The target was the bacterial glycine cleavage system H protein: MKYTEEHEWLLPDGDDLITVGITSHAAEQLGDVVFVELPEVGTEVSKDDEIVVIESVKAASDILAPLDGEIVEVNEALVDNPGKINDDPQGDAWFFKIKPADLSPMDDYMDDAGYKAFIS

The starting binder was a nanobody: QVQLQESGGGLVQPGGSLRLSCAASGFTSSRVLLSWVRQAPGEGREWVSYIYLYTGYIYYADSVKGRFTIARDNVKNTLYLLMDSLKSDDTAVYYCARRRFYRSPSGRFESELVWGQGTQVTVSS

Computed backbone of the complex, before any changes:
Amino acid sequence: MKYTEEHEWLLPDGDDLITVGITSHAAEQLGDVVFVELPEVGTEVSKDDEIVVIESVKAASDILAPLDGEIVEVNEALVDNPGKINDDPQGDAWFFKIKPADLSPMDDYMDDAGYKAFIS
Amino acid sequence: QVQLQESGGGLVQPGGSLRLSCAASGFTSSRVLLSWVRQAPGEGREWVSYIYLYTGYIYYADSVKGRFTIARDNVKNTLYLLMDSLKSDDTAVYYCARRRFYRSPSGRFESELVWGQGTQVTVSS
């Protein structure tokens, strides 16, 4: 599993796909999530495109595309139950799956130890 | 500039009821979260209830669920908190708060938070 400086977790799931969500640290800083806007499946994205909107009692946030690719799946359960993001951010509350154009950017992201040091 | 003005606080006996009002004008966007937040002396702020106008989603804290009701009058642009079965633990200053979500000219998704001045609720025997 890899992590970004934007508090995203990135999980390769064995089918050339990357599952993306936010860390428990990010969810705690956001507070109660009241609304999420997910991308359309089939959308082609470039790294740093704004692709998810999160609205909470404490903040507004974007999730940026961590790498170039195509959005192939979204977690529609979050639309009906945005609070799941606070309950299980690094499990069931994944946001989207991306099929990357090139996996090499994954090598530049932090591992678990690196991320723990980053947020300390 | 949106301004928020609370009213309806006061002294009430345990088991009593109050209705708080928050006059809030200038709504031109549906991406607005309206909240009631309370703060007891020496304690942090507690979000007791909110309504997200874009979706109609309503939240109640466990401490007030079943006793408090948030309501909105769109014609009068007024947010209400109907408080029933009041307890001494409900004693606090109650604030109305408004968070508006928007995309800035720079393209970033941002929000603006505005607080009212607060109204005192005291529940005492």

The site comprised target strand residues Val34, Phe35, Glu37, Val53, Glu55, Ser56 and Ala60 to Asp62, with Asp32, Glu50 and Val57 to Ala59 in loops. The nanobody's CDR1 and CDR2 lay around target Val34 and Phe35, while CDR3 covered the region from Glu50 to Asp62. Numbering is sequential along each chain and follows no antibody scheme. Nothing was measured in the lab; every structure and effect was a computed prediction.

If Arg31Ser and Phe101Ile were made in the starting binder, binding would probably be severely compromised. Binder Arg31 had formed salt bridges with target Glu37 and Glu55, and Phe101 had rested against target Glu55 and Ala60. The mutant could not be placed reliably. Losing the charge, the aromatic ring or both may have been responsible.

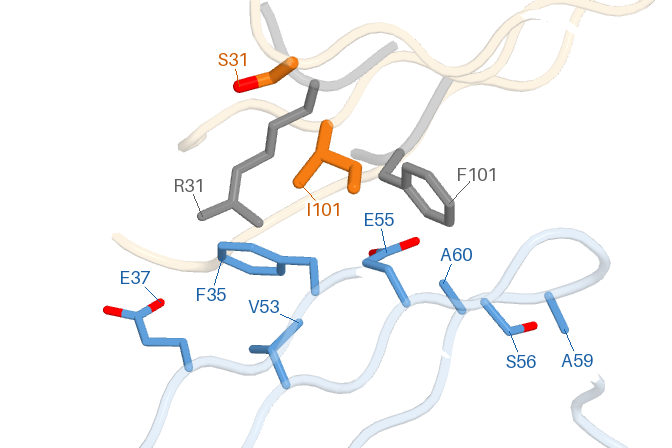
Phe101Ile and Arg31Ser, with old side chains in gray, new ones in orange, and target residues including Glu37, Glu55 and Ala60 in blue. Only one of the repeated predictions is pictured each time, with dashes for its possible hydrogen bonds; only those that persist from model to model count as bonds in the text.

On this prediction, Tyr50Gln, Tyr54Arg and Arg108Lys would make binding weaker. Binder Tyr50 had hydrogen-bonded to target Asp32 and covered Val34 and Val57, of which glutamine kept only Val57. Binder Arg54 stayed on target Phe35 and added a salt bridge to Glu37, binder Tyr57 reached target Val34, and position 108 lost only a marginal contact. The loss at position 50 plausibly outweighed the gains.

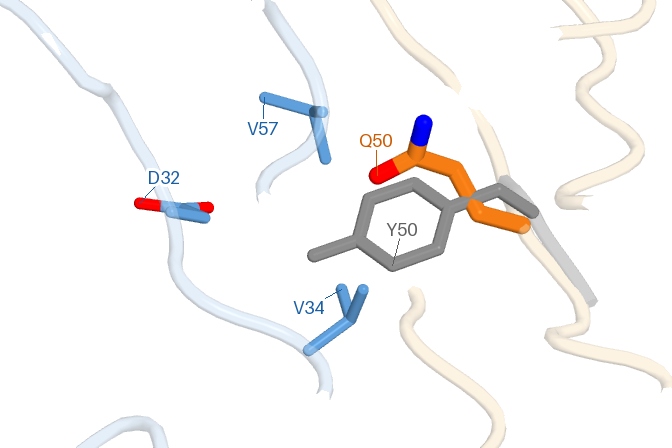
Tyr50Gln beside target Asp32, Val34 and Val57.

With Tyr54Lys and Phe109Leu in place, the binder was predicted to outbind the parent sequence. Lys54 lay against target Phe35, as the tyrosine had. Position 109 kept target Ala60 but exchanged Val53 and Glu55 for Ser61 and Asp62, and binder Tyr57 gained target Val34. The smaller leucine may have fitted this strand better, although neither mutation was tested alone. This mutant became the parent sequence.

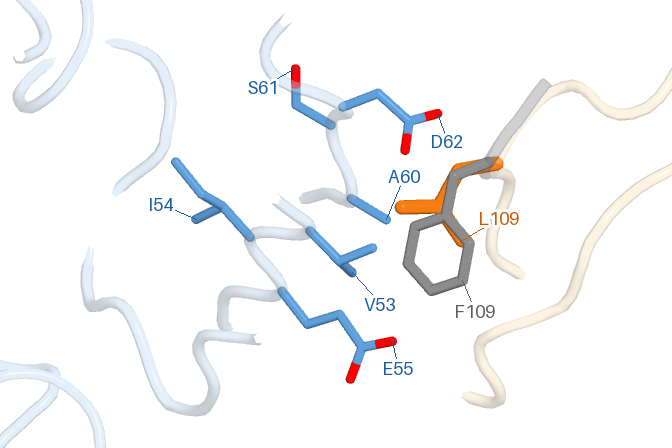
Phe109Leu with target Val53, Glu55 and Ala60 to Asp62.

The computed outcome of Tyr52Ile, Arg99Lys and Leu109Lys for engagement of the target was a large loss. Binder Tyr52 had covered target Val34 and Phe35 and hydrogen-bonded to Glu55. Arg99 had bonded to the backbone of target Val57 and Lys58, and Leu109 had lain along target Ala60 to Asp62. With all three disturbed, no dependable binding arrangement emerged.

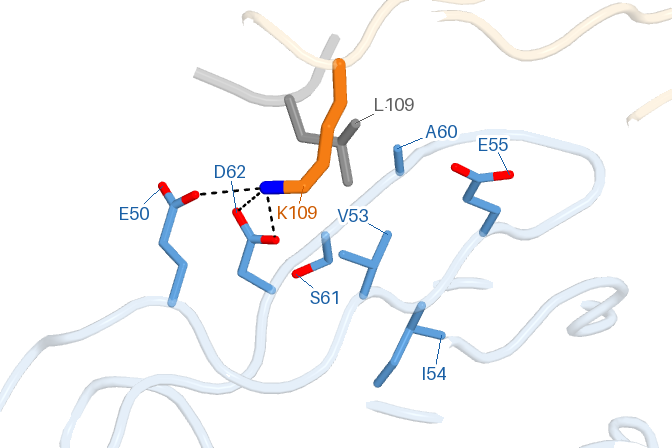
Leu109Lys near target Val53 and Ala60 to Asp62.

Making Tyr50Val, Tyr57Val and Phe101Leu would be expected to compromise binding badly. Neither valine held a target contact, whereas the tyrosines had between them reached target Asp32, Val34 and Val57. Leu101 kept target Ala60 but lost Glu55. The binder shifted, and its Arg31 lost the salt bridge to target Glu55, suggesting that the smaller side chains could not support the original orientation.

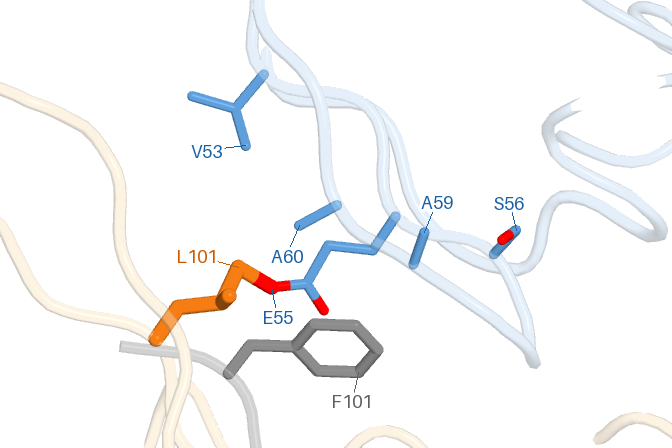
Phe101Leu beside target Glu55, Ala59 and Ala60.

Val32Asp, Tyr57Arg and Leu109Arg made predicted binding much weaker. Arg57 kept target Val34 and added Pro82, while Arg109 touched target Val53 and Ala60, paired with Glu55 and made a backbone hydrogen bond to Asp62. However, binder Leu33 lost target Val34, and Arg103 lost its salt bridge to target Asp62. Binder position 32 had no stable contact before or after, so any harm from its new charge was presumably indirect.

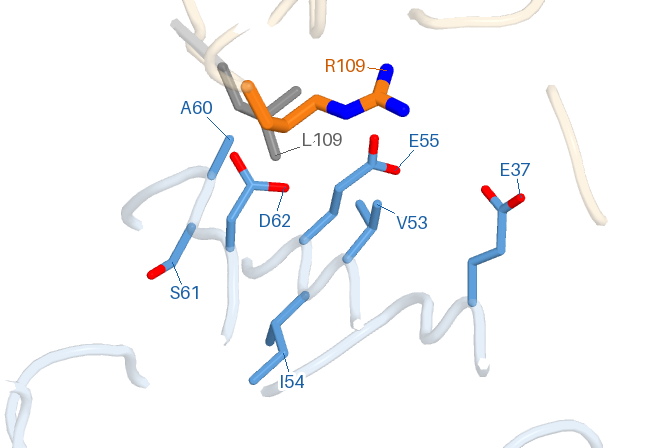
Leu109Arg among target Val53, Glu55, Ala60 and Asp62.

Carrying Leu109Arg and Ser111Val, the modelled binder appeared to match the parent sequence, which was retained. Arg109 kept the leucine's contacts and added target Val53 and a salt bridge to Asp62. Val111 settled on target Ala59, which serine had only grazed, and binder Trp47 reached target Val57. Binder Arg99 lost its hold on target Lys58, perhaps cancelling these gains. Arginine at 109 was thus unlikely to explain the previous loss by itself.

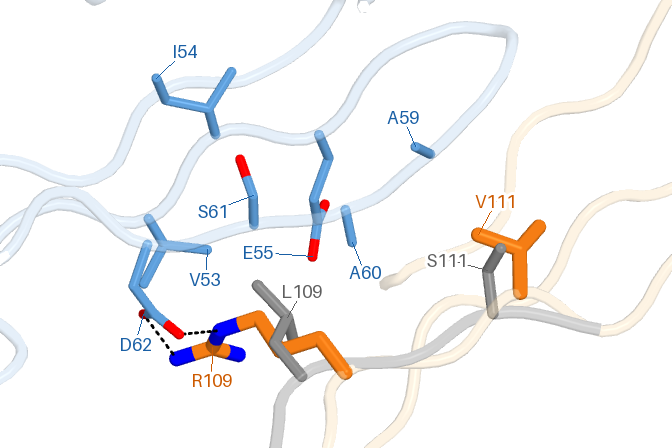
Leu109Arg and Ser111Val with target Val53 and Ala59 to Asp62.

For Tyr59Ala, Arg99Tyr and Phe101Leu, the predicted outcome was a large loss of engagement. Binder Tyr59 had only brushed target Asp32, whereas Arg99 had held the target's Val57 and Lys58, and Phe101 its Glu55 and Ala60. The CDR3 mutations were the likelier cause, but the mutant's placement was too uncertain to assign new contacts.

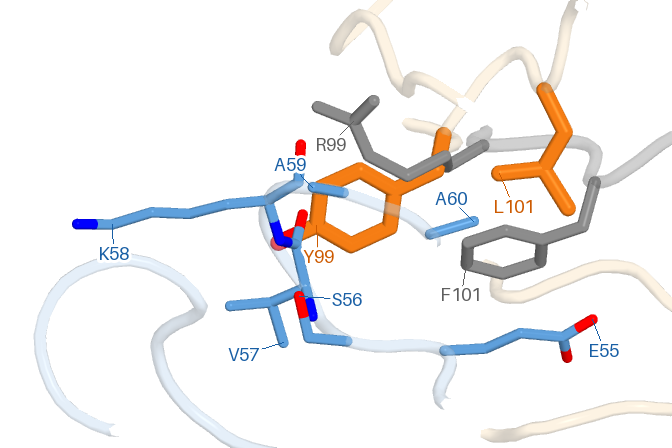
Arg99Tyr and Phe101Leu, laid onto the parent sequence's pose, with target Glu55 to Ala60.

If Arg99Tyr and Glu110Leu were introduced, binding would be expected to suffer greatly. Again no trustworthy complex was found. Binder Glu110 had scarcely met target Ala60, which pointed toward position 99. Arginine offers several hydrogen-bond donors to backbone carbonyls, an arrangement tyrosine cannot reproduce, although a contribution from Glu110Leu could not be excluded.

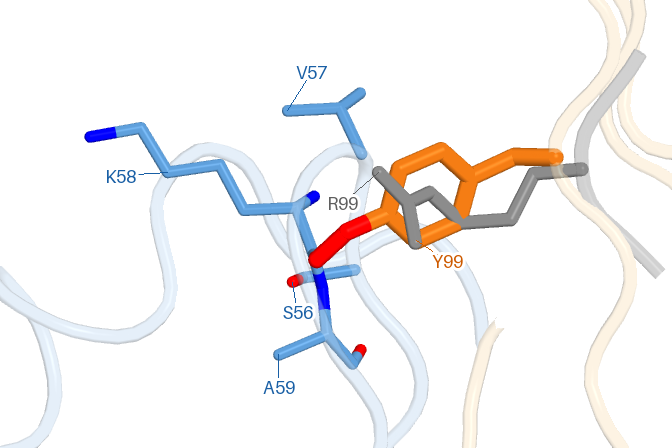
Arg99Tyr beside target Ser56 to Ala59.

According to the prediction, Tyr102Phe, Leu109Ile and Leu113Val made binding stronger. Ile109 kept target Ala60 to Asp62, added Val53 and formed a backbone hydrogen bond to Asp62. Beta-branched residues favor an extended backbone, which may have suited this strand. Positions 102 and 113 had no lasting target contact, though they could have acted indirectly. Binder Trp47 gained target Val57 and Lys58, and Arg108 gained target Glu50, while binder Tyr57 left target Val34 and Arg103 lost its salt bridge to target Glu50. All three mutations entered the parent sequence.

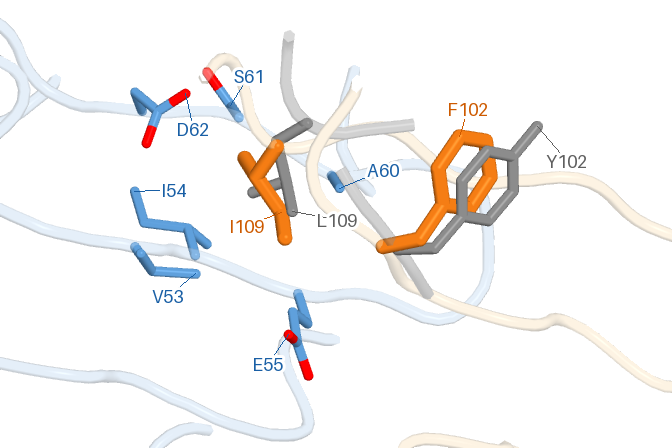
Leu109Ile and Tyr102Phe with target Val53 and Ala60 to Asp62.

With Tyr57Gln and Ser111Ala, the binder was predicted to fall far short of the parent sequence. Binder Tyr57 had held no stable contact, but glutamine met target Phe35 and Val79 and bonded to the Val36 backbone. Position 111 remained peripheral. The binder moved, separating its Arg31, Leu33 and Trp47 from target Glu55, Val57 and Lys58, respectively. The new contacts apparently belonged to a poorer orientation.

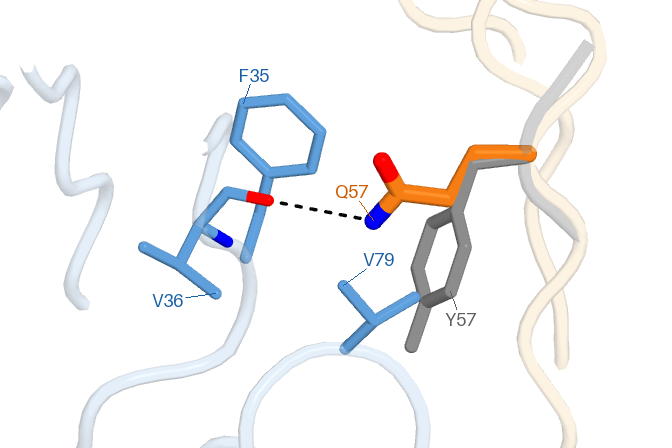
Tyr57Gln with target Phe35, Val36 and Val79, the old binder laid onto the new pose.

The modelled effect of Val32Ile and Ser111Ala on engagement was a loss. Binder position 32 still made no regular contact, and Ala111 grazed target Ala60 where serine had grazed both Ala59 and Ala60. These small differences did not explain the result.

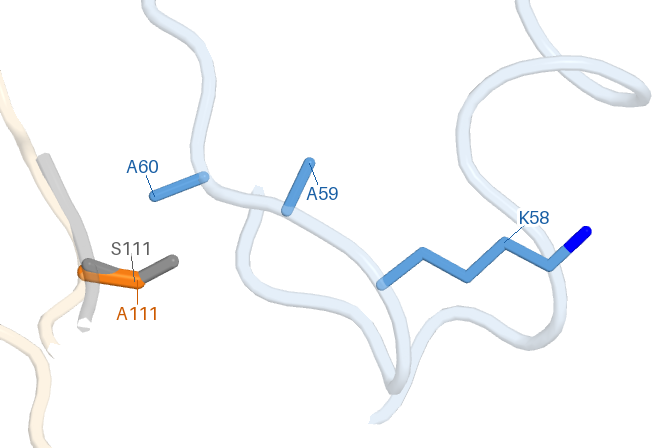
Ser111Ala near target Lys58, Ala59 and Ala60.

Were Val32Ile, Arg99Lys and Ile109Leu made, predicted binding would be compromised. Lys99 kept the hydrogen bond and packing at target Val57 but lost both at Lys58. Leu109 kept the isoleucine's packing without the backbone bond to target Asp62, and binder Ile32 stayed off the interface. Other contacts were both gained and lost, but the missing hydrogen bonds offered a plausible explanation.

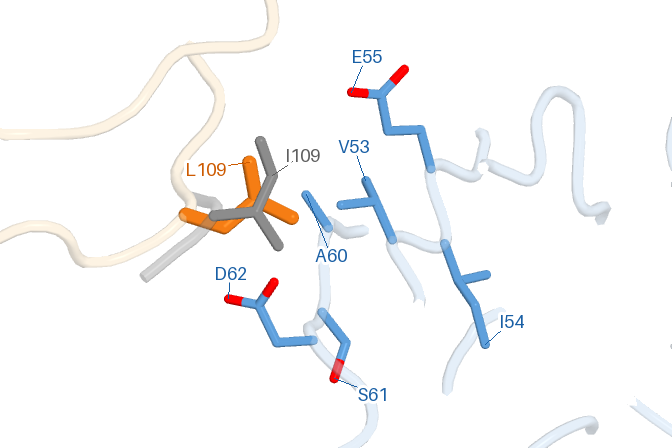
Ile109Leu beside target Val53 and Ala60 to Asp62.

As computed, Leu34Met and Ser111Ala made binding weaker. Binder position 34 had no stable contact in either form, and Ala111 only skimmed target Ala60. Binder Trp47 lost target Lys58, and Arg108 no longer rested on target Glu50. The cause was unclear, though the recurrence of Ser111Ala among weaker mutants suggested an indirect role.

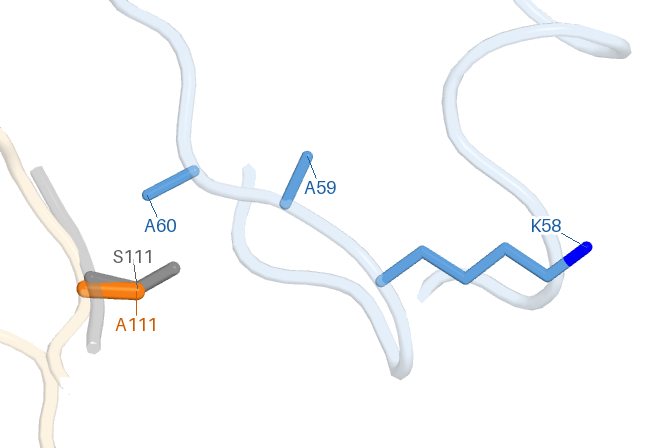
Ser111Ala with target Lys58 to Ala60.

With Lys54Pro and Arg99Thr in place, the modelled binder appeared to underperform the parent sequence. Proline gave up target Phe35, and threonine retained only a faint contact with target Val57, probably being too short to bond to that loop's backbone. Added packing of binder Tyr50 on target Asp32 did not compensate.

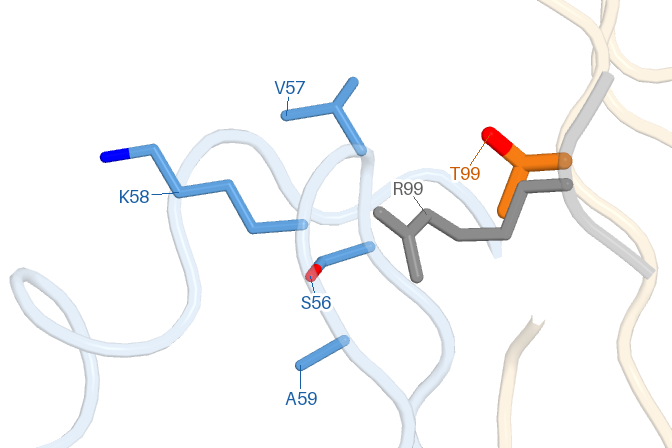
Arg99Thr beside target Ser56 to Ala59.

The best design carried Tyr54Lys, Tyr102Phe, Phe109Ile and Leu113Val. It was predicted to bind far better than the start, with moderate confidence in its interface. Its sequence was: QVQLQESGGGLVQPGGSLRLSCAASGFTSSRVLLSWVRQAPGEGREWVSYIYLKTGYIYYADSVKGRFTIARDNVKNTLYLLMDSLKSDDTAVYYCARRRFFRSPSGRIESEVVWGQGTQVTVSS

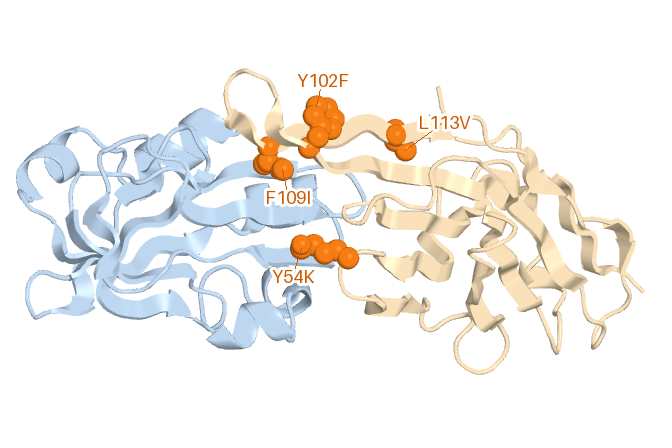
The final complex, with the target in pale blue, the binder in pale orange and side chains differing from the start as orange spheres.

No mutation was tested alone, so the preferences of individual positions remained inferences. In CDR3, the predictions favored Arg99 against the backbone of target Val57 and Lys58, aromatic Phe101 over target Glu55 and Ala60, and branched, hydrophobic Ile109 against target Val53 and Ala60 to Asp62. They favored binder Tyr50 and Tyr52, which combined hydrogen bonds with packing around target Val34, Phe35 and Val57, supported by binder Leu33 and Trp47 and by a side chain at 54 long enough to reach target Phe35. Binder Arg31, Arg103 and Arg108 supplied positive charge for the target's Glu55, Asp62 and Glu50. The predictions disfavored every mutant that replaced binder Arg99, removed the aromatic ring at binder position 50, 52, 57 or 101, or carried Ser111Ala, even when new contacts formed elsewhere.